# Mutating a nanobody against Gp206

The target is Gp206: MNKVTVLLERSPYRYVSVGILDNGYPDYRIQKFDEWTKRYKDMYLCDNAMQIDTAMEDFEYTKWLDPDPEVGAYRKWN

The starting nanobody, numbered sequentially like the target: QVQLVESGGGLVQAGGSLRLSCAVSGRLSRYSAVGWFRQAPGKEREFVATISWSDGSTLYADSVKGRFTISRDTAKNMVFLQMNSLKIEDTALYYCAVTFALEGLDSIPPELAPYWGQGTQVTVSS

Predicted starting complex, target first:
Amino acid sequence: MNKVTVLLERSPYRYVSVGILDNGYPDYRIQKFDEWTKRYKDMYLCDNAMQIDTAMEDFEYTKWLDPDPEVGAYRKWN
Amino acid sequence: QVQLVESGGGLVQAGGSLRLSCAVSGRLSRYSAVGWFRQAPGKEREFVATISWSDGSTLYADSVKGRFTISRDTAKNMVFLQMNSLKIEDTALYYCAVTFALEGLDSIPPELAPYWGQGTQVTVSS
């Protein structure tokens, strides 16, 4: 069972820790709320505490990490 | 990045008091908390207390409430743990750590904390 600890929520994102990596360091992630499934999904897997702390302090950095911007989106056959 | 140095450990009789200090160097954010964890021989590291870096809010493990007090000196970038009414079961290696300030939790899991000191030994004798 994966335990998710929410460090900060700033819609549509939340910043979480989901456990311990194999190297013993915390597994930090940025998740984004998916309106279709009504669930938070992993958006970015952070490498270290500095990266997630930077994203928590700088919302523009969080948005820059988001691979699925809504503006100007091209829709393919899906 | 962030370094933590504990001091103030030692041998003390049950019922006595001891004050631990933690010097913090490096950058902490408004989402950071600094806290104390402890590990007795043969046991897992357990949460003792934290203090939020932004507003000084505190959280204590049930086993130490009313006996231990965490505090900070923002001018000196230091965190303290005042331990009163010490019991034999408080014997452990005490670690200072940086973690995150979380609302609504009863404890902070050690696996959340990215930065740790080397520890200072507290031994309580009968």

All structures and outcomes here come from computational prediction, and no binding was measured.

## CDR1 and the target helix

Trial 1 mutates the nanobody's serine 29 to threonine, which outperforms the start in silico and becomes the current lead. Ser29 hydrogen-bonds to the target's Asp53 and rests against Glu57, both helical residues. Thr29 gives up the bond but touches both, so its extra methyl group may improve the fit.

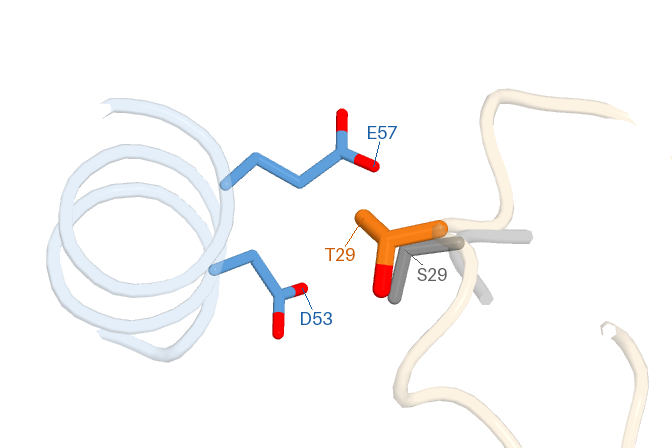
Serine 29 to threonine beside target Asp53 and Glu57, with the old side chain gray, the new one orange and the target blue. Only one of the repeated predictions is pictured each time, with dashes for its possible hydrogen bonds; a bond that most other predictions lack is treated as absent in the text.

Trial 2 changes arginine 30 to tyrosine, tyrosine 31 to phenylalanine and tyrosine 115 to leucine, and is far less likely to bind, by the model. In the current lead, Arg30 makes a backbone hydrogen bond to target Glu57 and sits near the like-charged Arg10. Tyr31 lies against the target's Leu8, Met56 and Glu57, and Tyr115, in CDR3, against Ala49. The variant has no reliable placement, and no single mutation can be blamed.

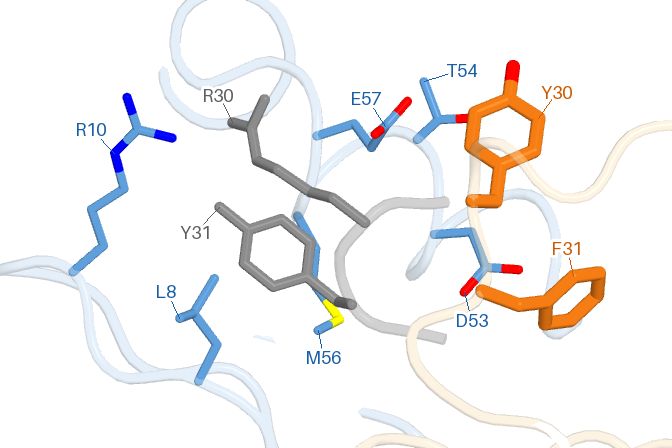
Tyr30 and Phe31, overlaid on the earlier pose, near target Leu8, Arg10, Met56 and Glu57.

## CDR3 between strands and helix

In trial 3, phenylalanine 100 to histidine greatly underperforms in silico. Phe100 bridges the target's strand residues Leu7 and Tyr28 and its helical Met56. With histidine the model cannot settle on a complex, suggesting that a smaller, more polar ring suits this greasy patch poorly.

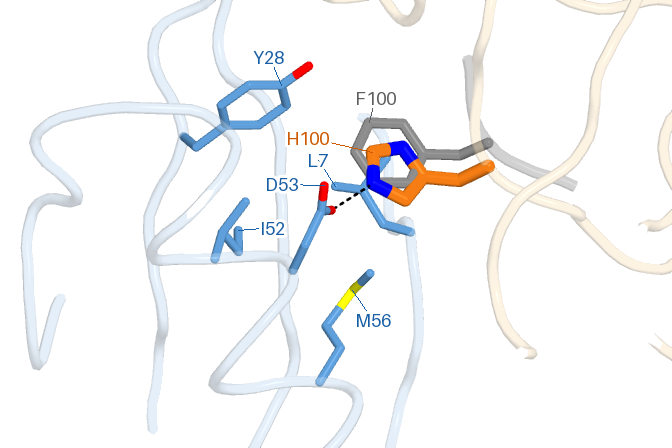
Phenylalanine 100 to histidine near target Leu7, Tyr28 and Met56.

Trial 4, leucine 112 to isoleucine, is more likely to bind, by the model, and takes over as the current lead. Both residues touch target Thr5 and hydrogen-bond through their backbone to Tyr28, but isoleucine also reaches Ser17. Branching nearer the backbone may fit these strands better.

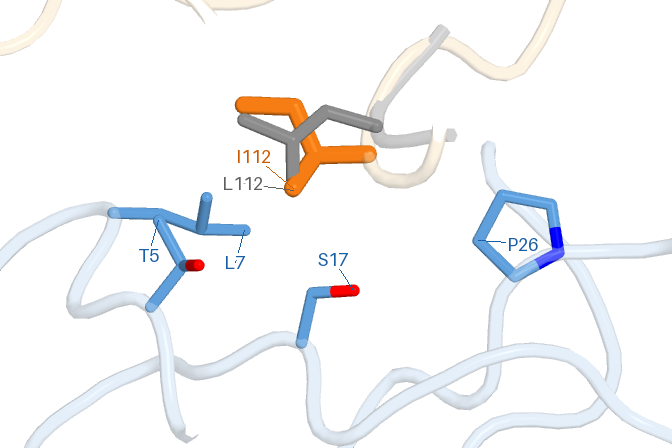
Leucine 112 to isoleucine near target Thr5, Leu7 and Ser17.

Trial 5 combines tyrosine 31 to arginine, phenylalanine 100 to leucine and glutamate 111 to arginine, and underperforms heavily in silico. Two aromatic rings leave the area around target Met56, while the charge beside target Ile20 is reversed. Any of these could explain why the nanobody's position becomes uncertain.

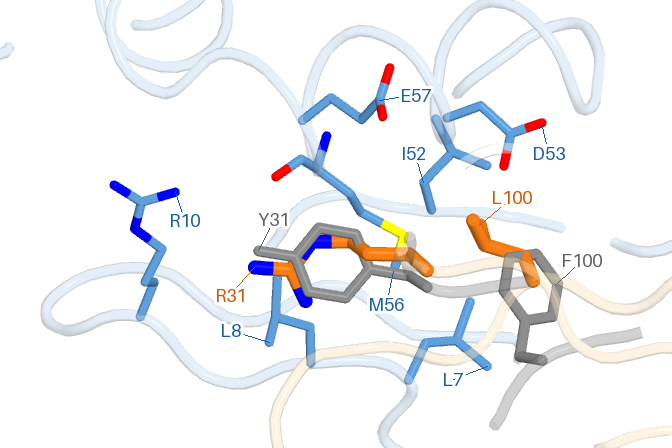
Arg31 and Leu100, overlaid on the earlier pose, near target Leu7, Leu8 and Met56.

Trial 6 takes phenylalanine 100 to tyrosine and performs about the same in silico, so Phe100 stays. The ring still meets the target's Leu7, Tyr28 and Met56, and tyrosine adds a hydrogen bond to Asp53. Elsewhere, the nanobody's Arg27 loses its salt bridge to target Glu57, perhaps offsetting the gain.

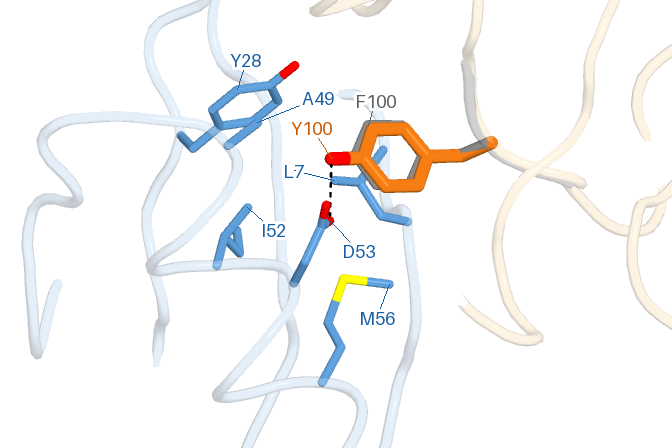
Phenylalanine 100 to tyrosine near target Leu7, Tyr28, Asp53 and Met56.

With isoleucine 112 to threonine, trial 7 is much less likely to bind, by the model. Threonine keeps the same target partners, Thr5, Ser17 and Tyr28, although the nanobody's Pro114 slips off Tyr28. These contacts hardly explain so large a drop. Since leucine and isoleucine both serve here, the site probably needs nonpolar bulk.

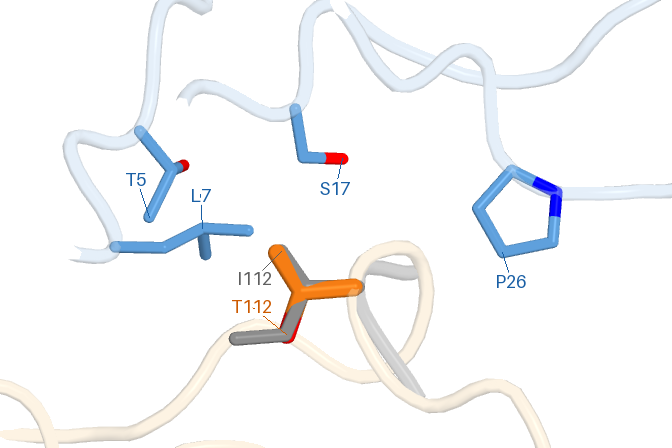
Isoleucine 112 to threonine near target Thr5, Leu7 and Ser17.

## The aromatic core and its rim

Trial 8 mutates tyrosine 31 to alanine, proline 109 to threonine and proline 114 to leucine, and falls far behind in silico. No dependable complex emerges. Alanine cannot cover target Leu8 and Met56 as a ring does, but CDR3 also loses two stiffening prolines, one of them against target Tyr28 and Ala49, so the cause is unresolved.

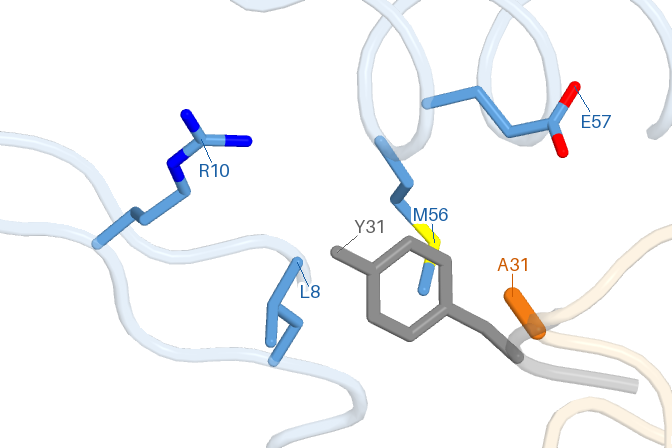
Tyrosine 31 to alanine, overlaid on the earlier pose, near target Leu8, Met56 and Glu57.

Trial 9, proline 109 to aspartate, is about as likely to bind as the current lead, by the model, and is not kept. Pro109 only grazes target Thr5, and aspartate makes no lasting contact. This position appears peripheral.

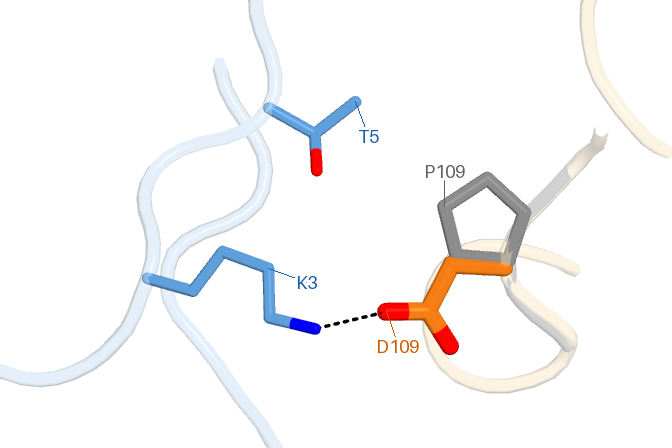
Proline 109 to aspartate near target Lys3 and Thr5.

Trial 10 joins tyrosine 31 to glycine, phenylalanine 100 to tyrosine and leucine 102 to isoleucine, and strongly underperforms in silico. The model is unsure where the nanobody sits. Because Tyr100 alone is tolerated, suspicion falls on removing the side chain at 31, reshaping the contact between residue 102 and target Leu7, or both.

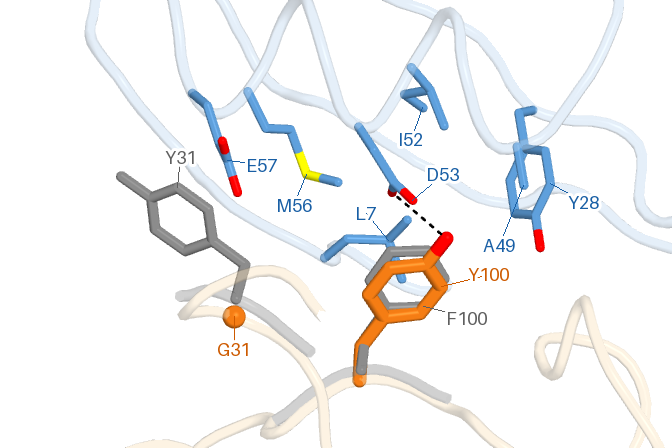
Gly31 and Tyr100 near target Leu7, Tyr28, Asp53, Met56 and Glu57.

In trial 11, arginine 27 to lysine in CDR1 runs level with the current lead in silico and is set aside. Lysine keeps the positive charge but not the salt bridge to target Glu57. That pairing seems to contribute little, which weakens the offset proposed for trial 6.

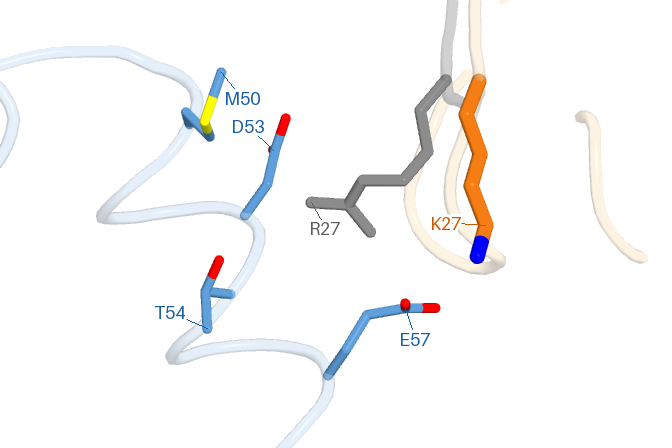
Arginine 27 to lysine near target Asp53 and Glu57.

Tyrosine 31 to leucine makes trial 12 far less likely to bind, by the model. This mutation alone is enough to leave the complex ill defined. Hydrophobicity is apparently insufficient here, and tyrosine's broad ring may be needed to span the target's Leu8, Met56 and Glu57. Its loss could also account for trials 5, 8 and 10.

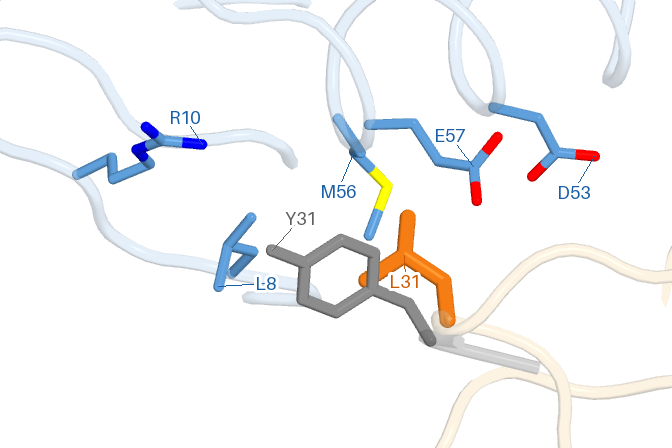
Tyrosine 31 to leucine, overlaid on the earlier pose, near target Leu8, Met56 and Glu57.

Trial 13 changes proline 114 to serine, with little effect in silico, and proline is retained. Proline rests on the target's Tyr28 and Ala49, whereas serine hydrogen-bonds to Tyr28. A small polar contact seems a fair exchange for a small nonpolar one.

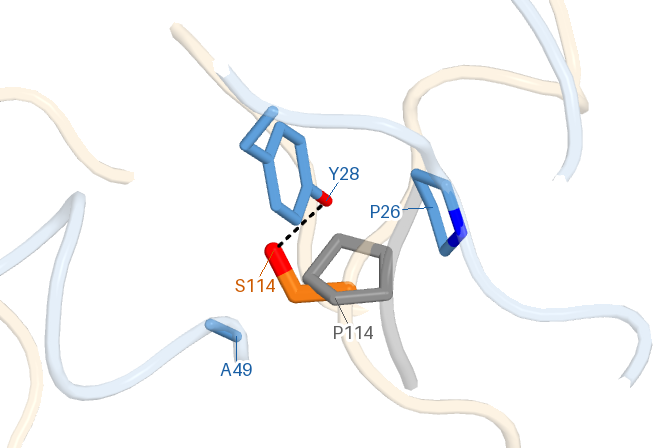
Proline 114 to serine near target Tyr28 and Ala49.

## The surface around target Leu7 and Tyr28

Trial 14 introduces phenylalanine 100 to methionine, leucine 102 to threonine and proline 114 to glutamate, and underperforms by a wide margin in silico. Both of the first two mutations alter nonpolar cover over target Leu7, and the third brings a charge to a site beside Tyr28 and Ala49. With no trustworthy structure, their effects cannot be separated.

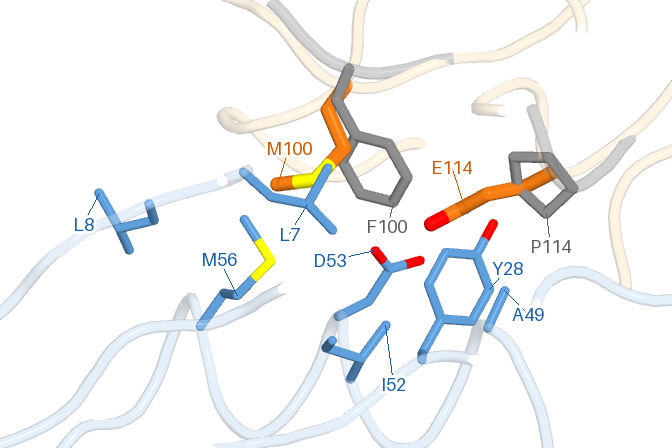
Met100 and Glu114, overlaid on the earlier pose, near target Leu7, Tyr28, Ala49 and Met56.

For trial 15, phenylalanine 100 to valine, the model makes binding much less likely. It finds no convincing arrangement. Valine is nonpolar but probably too short to link the target's Leu7, Tyr28 and Met56. Together with the histidine and tyrosine results, this points to a need for a large, mostly hydrophobic ring.

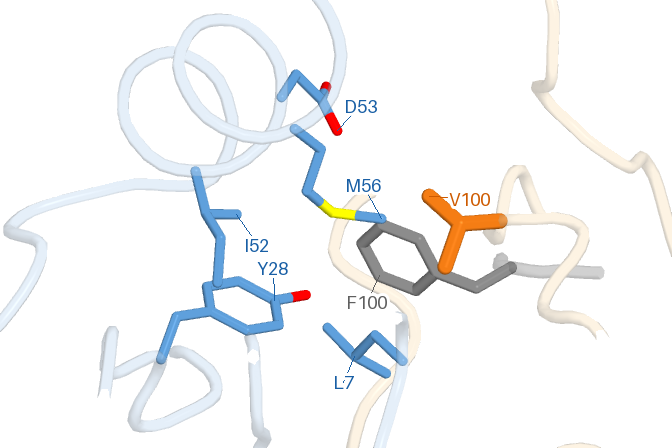
Phenylalanine 100 to valine, overlaid on the earlier pose, near target Leu7, Tyr28 and Met56.

Trial 16, leucine 102 to aspartate, also greatly underperforms in silico. Leu102 lies against target Leu7, and without it the docking becomes unreliable. A carboxylate there would plausibly lose its surrounding water without gaining a polar partner.

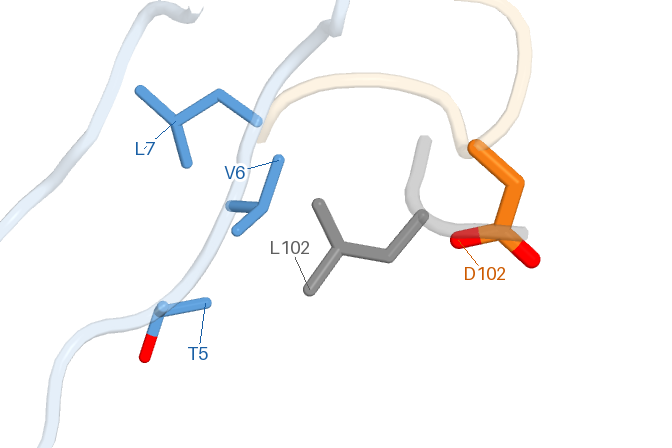
Leucine 102 to aspartate, overlaid on the earlier pose, near target Thr5, Val6 and Leu7.

Trial 17 mutates arginine 27 to methionine, phenylalanine 100 to alanine and proline 114 to asparagine, and is far less likely to bind, by the model. Again the placement is uncertain. Positions 27 and 114 have each tolerated a substitution, so stripping the ring from position 100 is the likeliest cause, though it is not isolated.

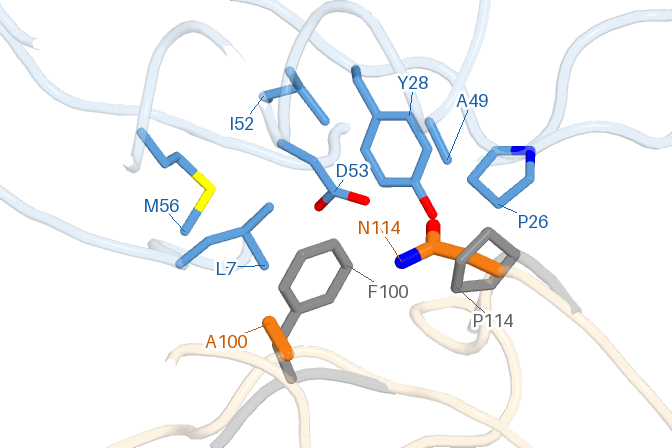
Ala100 and Asn114, overlaid on the earlier pose, near target Leu7, Tyr28, Ala49 and Met56.

In trial 18, proline 114 to methionine underperforms in silico. Methionine keeps the contacts with target Tyr28 and Ala49 and extends to Asp53, so touching more residues does not ensure a gain. Given that serine is tolerated, the long side chain may crowd this corner.

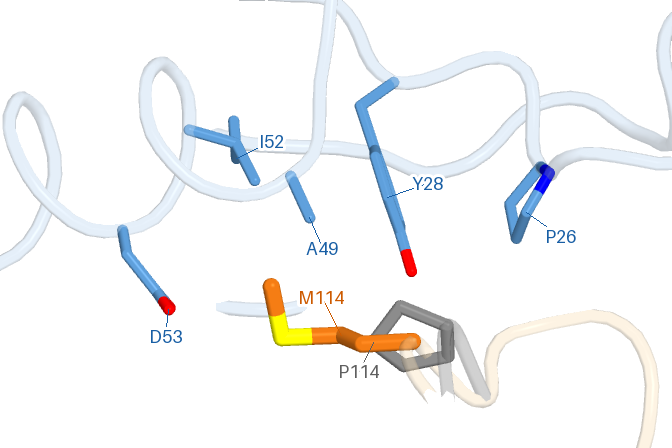
Proline 114 to methionine near target Tyr28, Ala49 and Asp53.

## Target Asp53 and the strand at Val6

Trial 19 combines serine 32 to histidine, phenylalanine 100 to tyrosine and leucine 105 to tyrosine; it outperforms the current lead in silico and replaces it. Neither Ser32 in CDR1 nor Leu105 in CDR3 had a persistent target contact. Now His32 and Tyr100 both hydrogen-bond to target Asp53, while Tyr105 lies against Thr5 and hydrogen-bonds to the backbone of Val6. The nanobody's Leu102 also gains Thr5, and its Thr29 loses Asp53. Tyr100 alone was neutral, so the other mutations probably matter, but their shares are unknown.

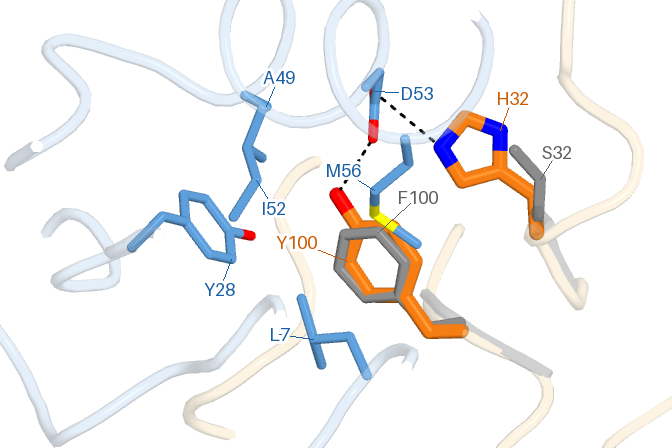
His32 and Tyr100 near target Leu7, Tyr28, Asp53 and Met56.

## What Gp206 asks of a binder

The best design carries Thr29, His32, Tyr100, Tyr105 and Ile112. It far outperforms the start in silico, and its interface is predicted with confidence.

Its sequence is: QVQLVESGGGLVQAGGSLRLSCAVSGRLTRYHAVGWFRQAPGKEREFVATISWSDGSTLYADSVKGRFTISRDTAKNMVFLQMNSLKIEDTALYYCAVTYALEGYDSIPPEIAPYWGQGTQVTVSS

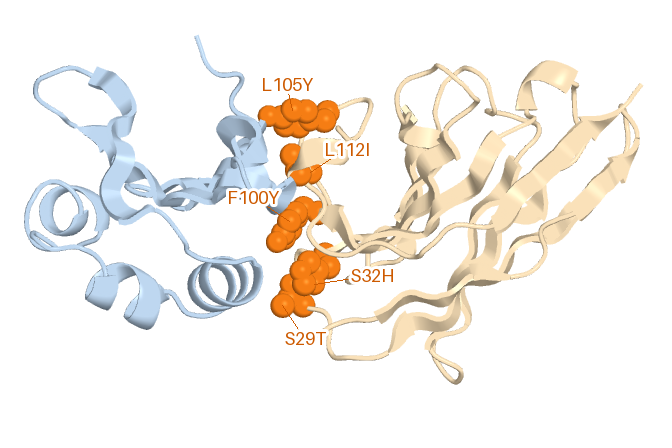
The final complex, with the target pale blue, the nanobody pale orange and side chains that differ from the start as orange spheres.

The predictions favor a nonpolar core built on four nanobody positions. Tyrosine at 31 covers the target's Leu8 and Met56, and phenylalanine or tyrosine at 100 spans Leu7, Tyr28 and Met56. Leucine at 102 meets Leu7, while isoleucine at 112 fits against Thr5, Leu7 and Ser17.

Around this core they favor threonine at 29 and, as a group, hydrogen-bonding rings: His32 and Tyr100 toward target Asp53, and Tyr105 toward the Val6 backbone. Positions 27 and 109 appear more forgiving, and 114 accepts a compact proline or serine.

They disfavor replacing Tyr31, putting a small or more polar side chain such as valine or histidine at 100, and introducing a negative charge at 102, a polar residue at 112 or a long side chain at 114.